Target, a bacterial nitroreductase domain-containing protein: MTRLTDVLKRRRSIYALNRQLPVSEDEVLDLIKEATELVPDAFNMKSQRVIVVLGDKQDTLWDGIYDAFGGKVARAKIDSFKAAYGTILYFIDDNTVKALQTKFPRYADNFPVWAQQANGMLQINIWAGLAELGVGANIQHYNPVIDPLVKDMFQVPDGYRLIAQMPFGGVESEREPKEKEDISARVTVAR

Starting binder, a nanobody: QVQLQESGGGLVQPGGSLTLSCAASGYTERILLMGWFRQAPGKENEGVAAILLKVDFTTYADSVKGRFTISRDNAKDTVYLRMNSLKPEDTAIYYCASFLYDRRSGKGYRYWGQGTQVTVSS

Computed backbone of the complex, before any changes:
Amino acid sequence: MTRLTDVLKRRRSIYALNRQLPVSEDEVLDLIKEATELVPDAFNMKSQRVIVVLGDKQDTLWDGIYDAFGGKVARAKIDSFKAAYGTILYFIDDNTVKALQTKFPRYADNFPVWAQQANGMLQINIWAGLAELGVGANIQHYNPVIDPLVKDMFQVPDGYRLIAQMPFGGVESEREPKEKEDISARVTVAR
Amino acid sequence: QVQLQESGGGLVQPGGSLTLSCAASGYTERILLMGWFRQAPGKENEGVAAILLKVDFTTYADSVKGRFTISRDNAKDTVYLRMNSLKPEDTAIYYCASFLYDRRSGKGYRYWGQGTQVTVSS
Repeated sequence: MTRLTDVLKRRRSIYALNRQLPVSEDEVLDLIKEATELVPDAFNMKSQRVIVVLGDKQDTLWDGIYDAFGGKVARAKIDSFKAAYGTILYFIDDNTVKALQTKFPRYADNFPVWAQQANGMLQINIWAGLAELGVGANIQHYNPVIDPLVKDMFQVPDGYRLIAQMPFGGVESEREPKEKEDISARVTVAR
Repeated sequence: QVQLQESGGGLVQPGGSLTLSCAASGYTERILLMGWFRQAPGKENEGVAAILLKVDFTTYADSVKGRFTISRDNAKDTVYLRMNSLKPEDTAIYYCASFLYDRRSGKGYRYWGQGTQVTVSS
């Protein structure tokens, strides 16, 4: 049985990605679906939405992102993400958030924050799951510049707000192990 | 199938101004964005500015921000690049480009104009 901490040690930001997955595409998709179902959201809000971009649409996405930035982002950097097997697009459904704000007005200011926290929990669980499968990934934030492009390309429903982009693929080169941190400055035990 | 026609290039003194235009024709209803790229002698093609047509959102390369303005004609499929405070480093062939996405095939298409020369010299 693989320990969670062993998986988290393997999970790194991998930028040298290719299109040779070490597992089947279906295994990756099943992981993404399962994680999206299982990762909690406050008040069972279910505010998280995911689009998995594959195949020709992977190429088109990153070419479009490059063009949308009008020369602000380096070609080589964008091409490194384009070279990945696919890209996971992470969203929050703001209509769901608003519905909860109306239903529980006492917590109206909390739901947007809790939805963001749930998105981070989803990202790390998918990322760790990919690492367990031997699939590399990294996180990008080309939003909000790309939001209109992404909405048009994938017919993203109104109310979905783009949070992050996770290119993923086969690992072209492994990362050097991290040096161990003295964590006592960041973790305090109170008794 | 999209055809792009640039105009407005020429020779100008440092500090001067030019406005480039690009008229799109053909299958233009699916164009998501239009932009300008340039290629100086001995250099790679680089993006200069872009406009996302549905929302009129504009982006610029850091080297031209504050000096160049991309805009569009509301009634036509035409975009403009107003270039102010021109420097010798802006000397290049400027290409209009459009990015079009075909939802049916899932493919993106980039169409290029023929290019127009901009020369900035004293």

The site comprises two helical stretches of the target, K57 to F69 and P144 to M153, with the adjoining loop residues G70 to K72 and Q155. Numbering is sequential along each chain, not by an antibody scheme. Every structure and binding outcome here comes from computation, not measurement. Each candidate makes substitutions in the baseline, the best binder so far, initially the starting sequence.

## Candidate 1

The binder bearing L to H at position 33, V to W at 55 and F to S at 99 is predicted to bind far less tightly than the baseline. The original residues meet target D67 and A68, P148, and T60, D63, G64 and L149, respectively. No reliable complex emerges, and no single substitution can be blamed.

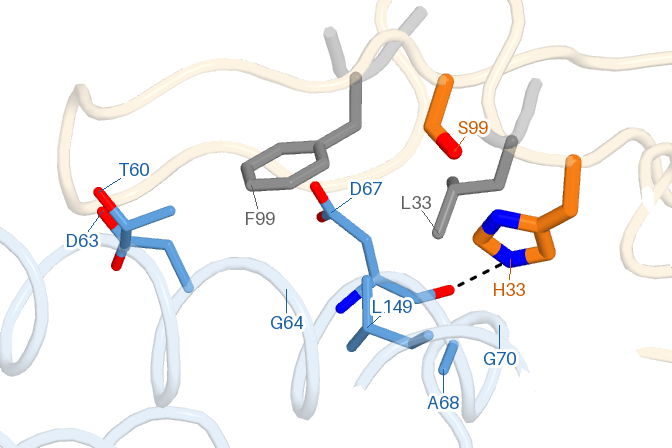
Substitutions at 33 and 99 (old side chains gray, new orange) near target G64, A68 and L149 (blue). The close-ups each come from a single predicted structure, whose polar contacts are dashed; the discussion ignores those that don't recur across predictions.

## Candidate 2

Grafting T to V at CDR2 position 59 loosens the predicted grip. Valine still rests against target A68 and F69 and adds K72, but lacks threonine's hydrogen bonds to the A68 and G70 backbone. The shapes are similar, so the hydroxyl probably matters.

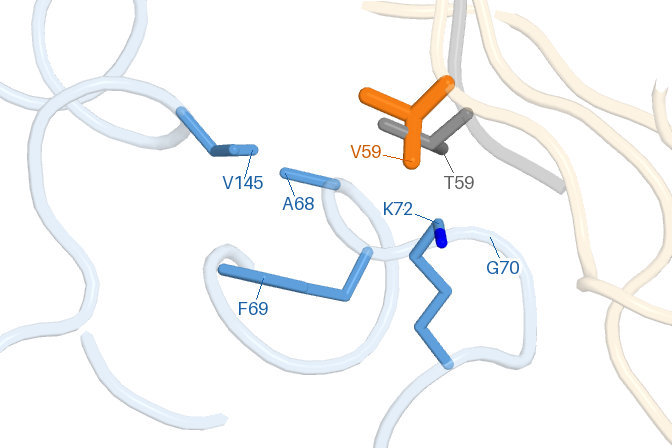
T to V at 59, beside target A68, F69, G70 and K72.

## Candidate 3

F to T at CDR3 position 99 appears to hurt modelled binding severely, leaving no dependable pose. The ring spans target T60, D63, G64 and L149, across both helices, which a small polar residue presumably cannot do.

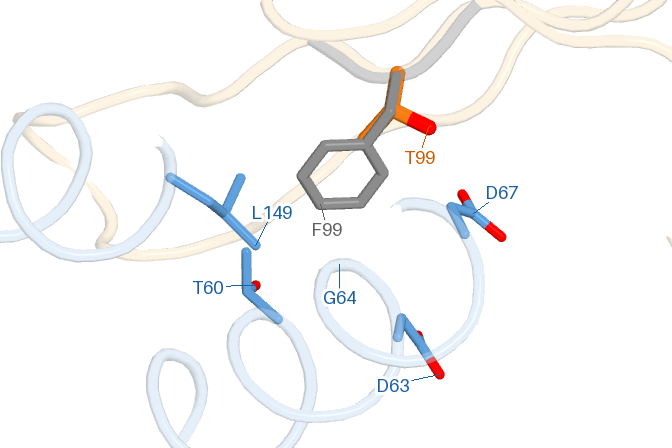
F to T at 99, overlaid on the earlier pose near target T60, G64 and L149.

## Candidate 4

For A to F at CDR2 position 50, the computed result is a large loss. Alanine only grazes target D67, A68 and G70. The variant cannot be placed reliably, suggesting there is no room for a ring.

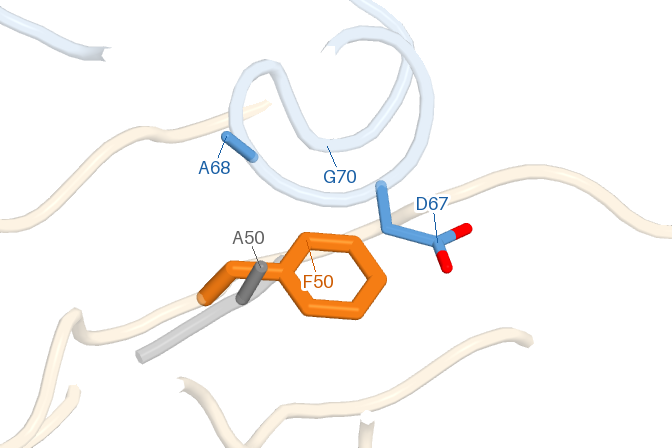
A to F at 50, near target D67, A68 and G70.

## Candidate 5

The binder bearing F to Y at position 57, Y to F at 101 and R to S at 103 is predicted to bind about as tightly as the baseline. The rings keep their target partners, V145 for 57 and T60 and M153 for 101. Serine gives up arginine's salt bridge and backbone hydrogen bond to target D152, and its contact with Q155. Binder K107 leaves target D56, while binder R110 gains a hydrogen bond to the target D63 backbone. R103 seems dispensable here, though compensation is possible.

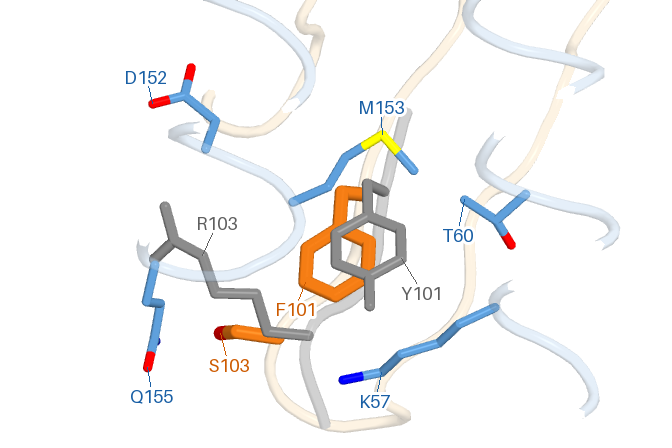
Substitutions at 101 and 103, near target T60, D152, M153 and Q155.

## Candidate 6

Grafting L to Q at position 52, R to Y at 103 and G to L at 106 greatly weakens the predicted grip, with no credible complex. Binder L52 skims nonpolar target A68, V145, P148 and L149, R103 pairs with target D152, and G106 lies near target D56, K57 and T60. Added polarity, lost charge or crowding could each contribute.

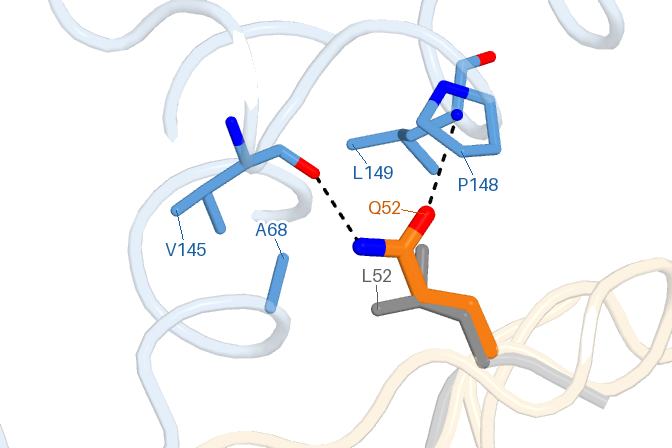
L to Q at 52, near target A68, V145, P148 and L149.

## Candidate 7

L to W at position 33, R to D at 103 and G to S at 108 together seem very damaging to modelled binding, and the pose is unresolved. Tryptophan may crowd target D67 and A68, aspartate may repel target D152, and serine may disturb glycine's backbone hydrogen bond to target T60.

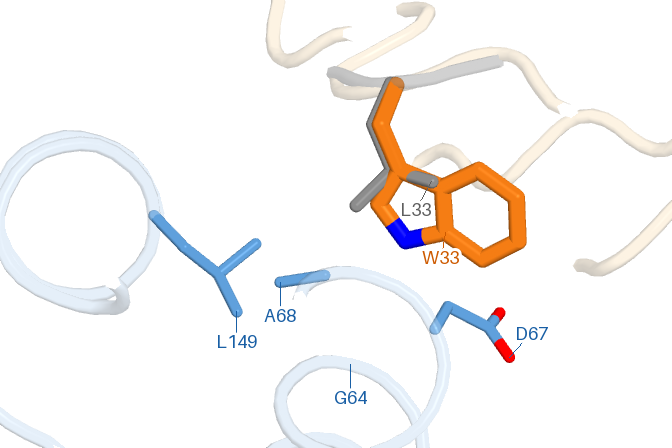
L to W at 33, overlaid on the earlier pose near target D67 and A68.

## Candidate 8

For V to F at CDR2 position 55, the computed result is a loss. Both residues lie against target P148, so the ring gains no partner. The contacts do not explain the decline.

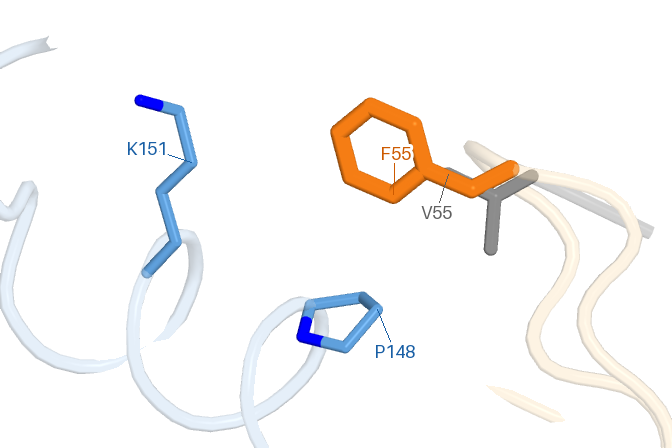
V to F at 55, beside target P148 and K151.

## Candidate 9

The binder bearing Y to N at CDR3 position 101 is expected to bind about as tightly as the baseline. Asparagine keeps target M153 but loses T60, while binder F99 also reaches M153. A ring appears optional at 101.

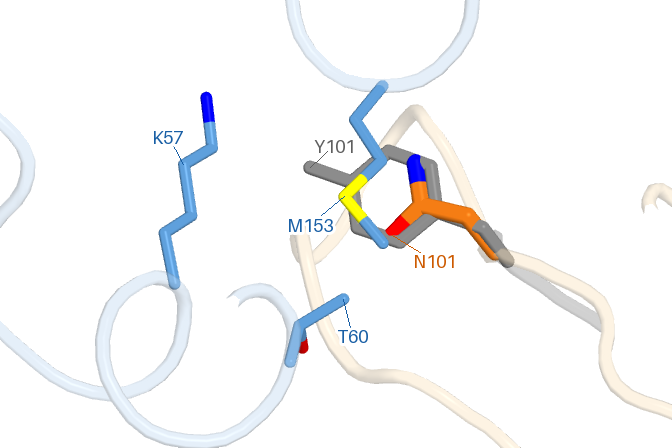
Y to N at 101, near target K57, T60 and M153.

## Candidate 10

Grafting L to Y at positions 32 and 33 with K to T at 107 sharply loosens the predicted grip. The CDR1 leucines meet target L149 and D152, and D67 and A68, respectively, and the lysine meets target D56. No trustworthy pose remains. The tyrosines may be too bulky, but neither is tested alone.

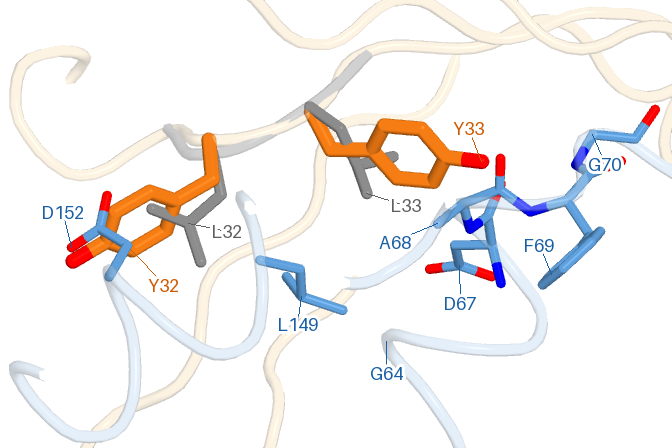
L to Y at 32 and 33, overlaid on the earlier pose near target D67, A68, L149 and D152.

## Candidate 11

T to M at position 59 appears to hurt modelled binding badly, leaving the pose uncertain. Like valine, methionine has no hydroxyl for the target A68 and G70 backbone, and its length may also crowd the loop.

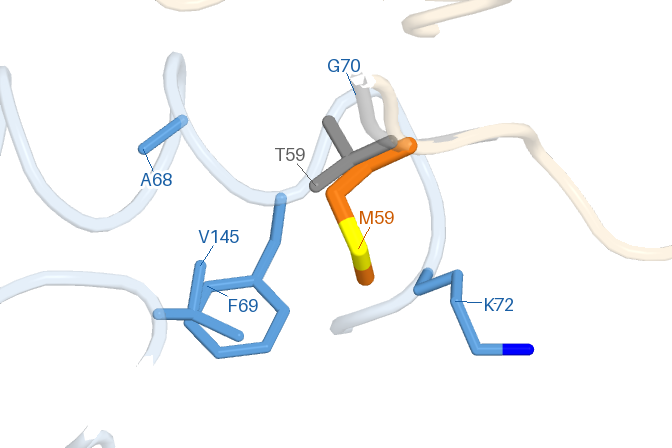
T to M at 59, near target A68, F69 and G70.

## Candidate 12

For F to I at CDR2 position 57, the computed result is a gain, and this becomes the baseline. The ring rests on target V145, whereas isoleucine only brushes it, and binder K107 leaves target D56. A smaller side chain may ease the fit, but the contacts do not account for the gain.

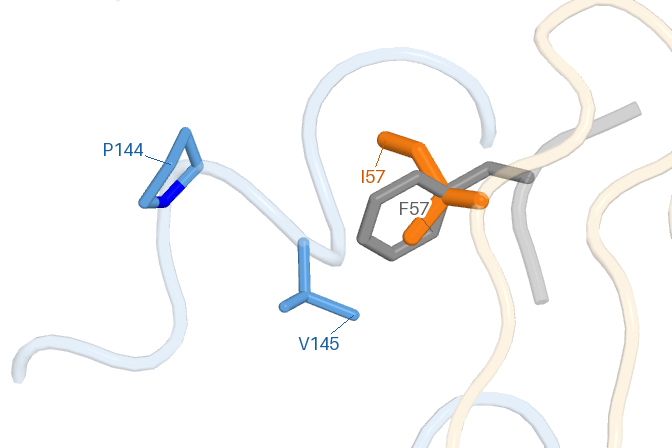
F to I at 57, beside target P144 and V145.

## Candidate 13

The binder bearing L to A at CDR2 position 52 is predicted to bind far less tightly, with no reliable placement. In the current baseline, leucine contacts target A68 and P148. Alanine probably leaves a gap between these nonpolar residues.

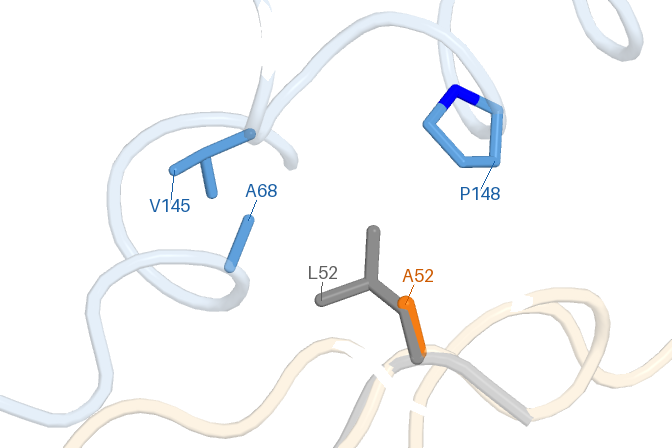
L to A at 52, near target A68, V145 and P148.

## Candidate 14

Grafting L to Y at position 32, F to Q at 99 and G to A at 108 greatly loosens the predicted grip, and the pose is indeterminate. The original residues meet target L149 and D152; D63, G64 and L149; and, faintly, T60. Losing the ring at 99 is a plausible cause, given candidate 3, but is not isolated here.

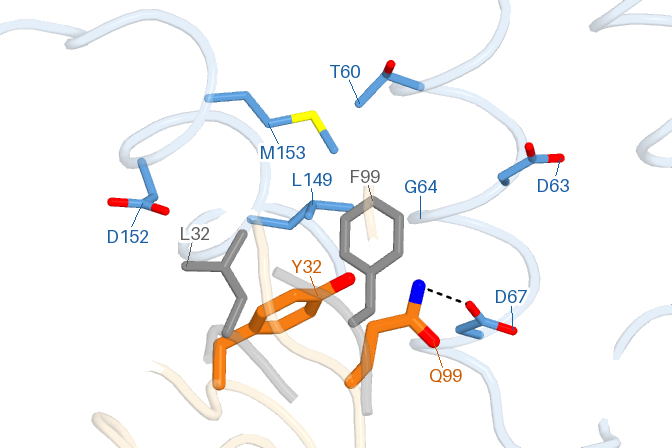
Substitutions at 32 and 99, near target D63, G64, L149 and D152.

## Candidate 15

L to I at CDR1 position 33 seems to help modelled binding and is carried forward alongside I57. Isoleucine keeps target D67 and A68. Elsewhere, binder G47 gains a backbone hydrogen bond to target Y66, and binder L52 reaches target V145. Branching nearer the backbone may seat the binder better without the bulk of the rings tried earlier.

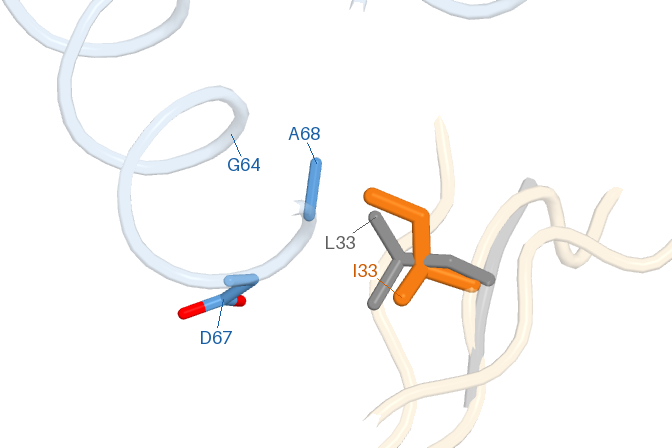
L to I at 33, beside target G64, D67 and A68.

## Candidate 16

For L to P at CDR2 position 53, the computed result is near parity, and the baseline stands. Neither residue steadily contacts the target. Binder I57 settles on target V145, while the binder G47 bond to target Y66 and the binder K54 salt bridge to target D152 disappear. These shifts may offset each other.

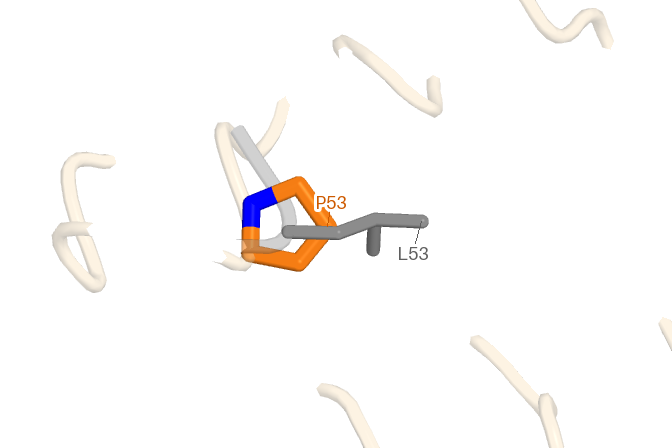
L to P at 53, with no target residue close enough to draw.

## Candidate 17

The binder bearing E to S at position 29, R to L at 30 and L to F at 52 is predicted to bind more tightly, and all three are kept. Positions 29 and 30 make no steady target contact before or after. Phenylalanine retains target A68, V145 and P148 and adds L149. Binder I57 gains target P148, while binder L32 loses target L149 and binder G47 loses its bond to target Y66. Fuller coverage of the nonpolar patch is a likely explanation, but F52 is not tested alone.

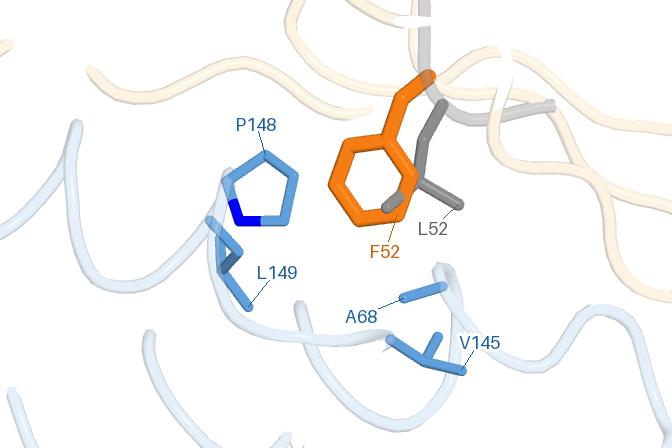
L to F at 52, beside target A68, V145, P148 and L149.

## Final design and target preferences

Candidate 17 is the best overall, with a confidently modelled interface and predicted binding far better than the start. It carries S29, L30, I33, F52 and I57.

Final sequence: QVQLQESGGGLVQPGGSLTLSCAASGYTSLILIMGWFRQAPGKENEGVAAIFLKVDITTYADSVKGRFTISRDNAKDTVYLRMNSLKPEDTAIYYCASFLYDRRSGKGYRYWGQGTQVTVSS

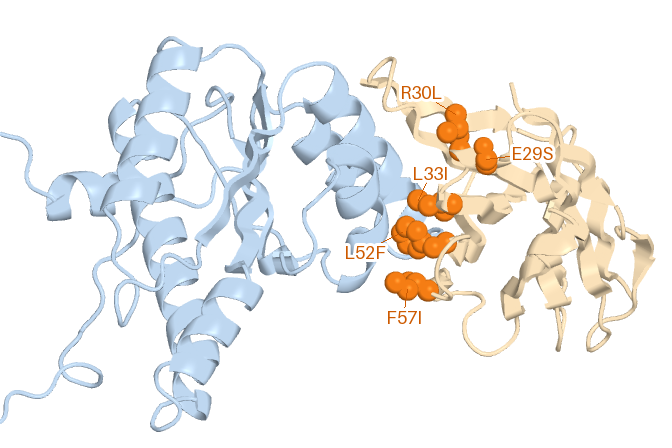
The final complex, with the target pale blue, the binder pale orange and substituted side chains as orange spheres.

The predictions favor nonpolar coverage of both target helices: binder F99 across G64 and L149, a substantial hydrophobic residue at 52 against A68, V145, P148 and L149, and compact branched residues at 33, beside D67 and A68, and at 55 and 57, beside P148.

At the target loop, they favor the hydroxyl of binder T59, accompanied by backbone hydrogen bonds from binder V48, A49 and A61 to target G70. Binder D62, R103 and R110 form salt bridges with target K72, D152 and D67, respectively, although R103 appears replaceable in one combination. Binder positions 53 and 101 tolerate the changes tried.

The predictions disfavor phenylalanine at binder positions 50 and 55, alanine at 52, valine or methionine at 59, and small polar residues at 99. Rings at 32 and 33 are also suspect, but appear only alongside other substitutions.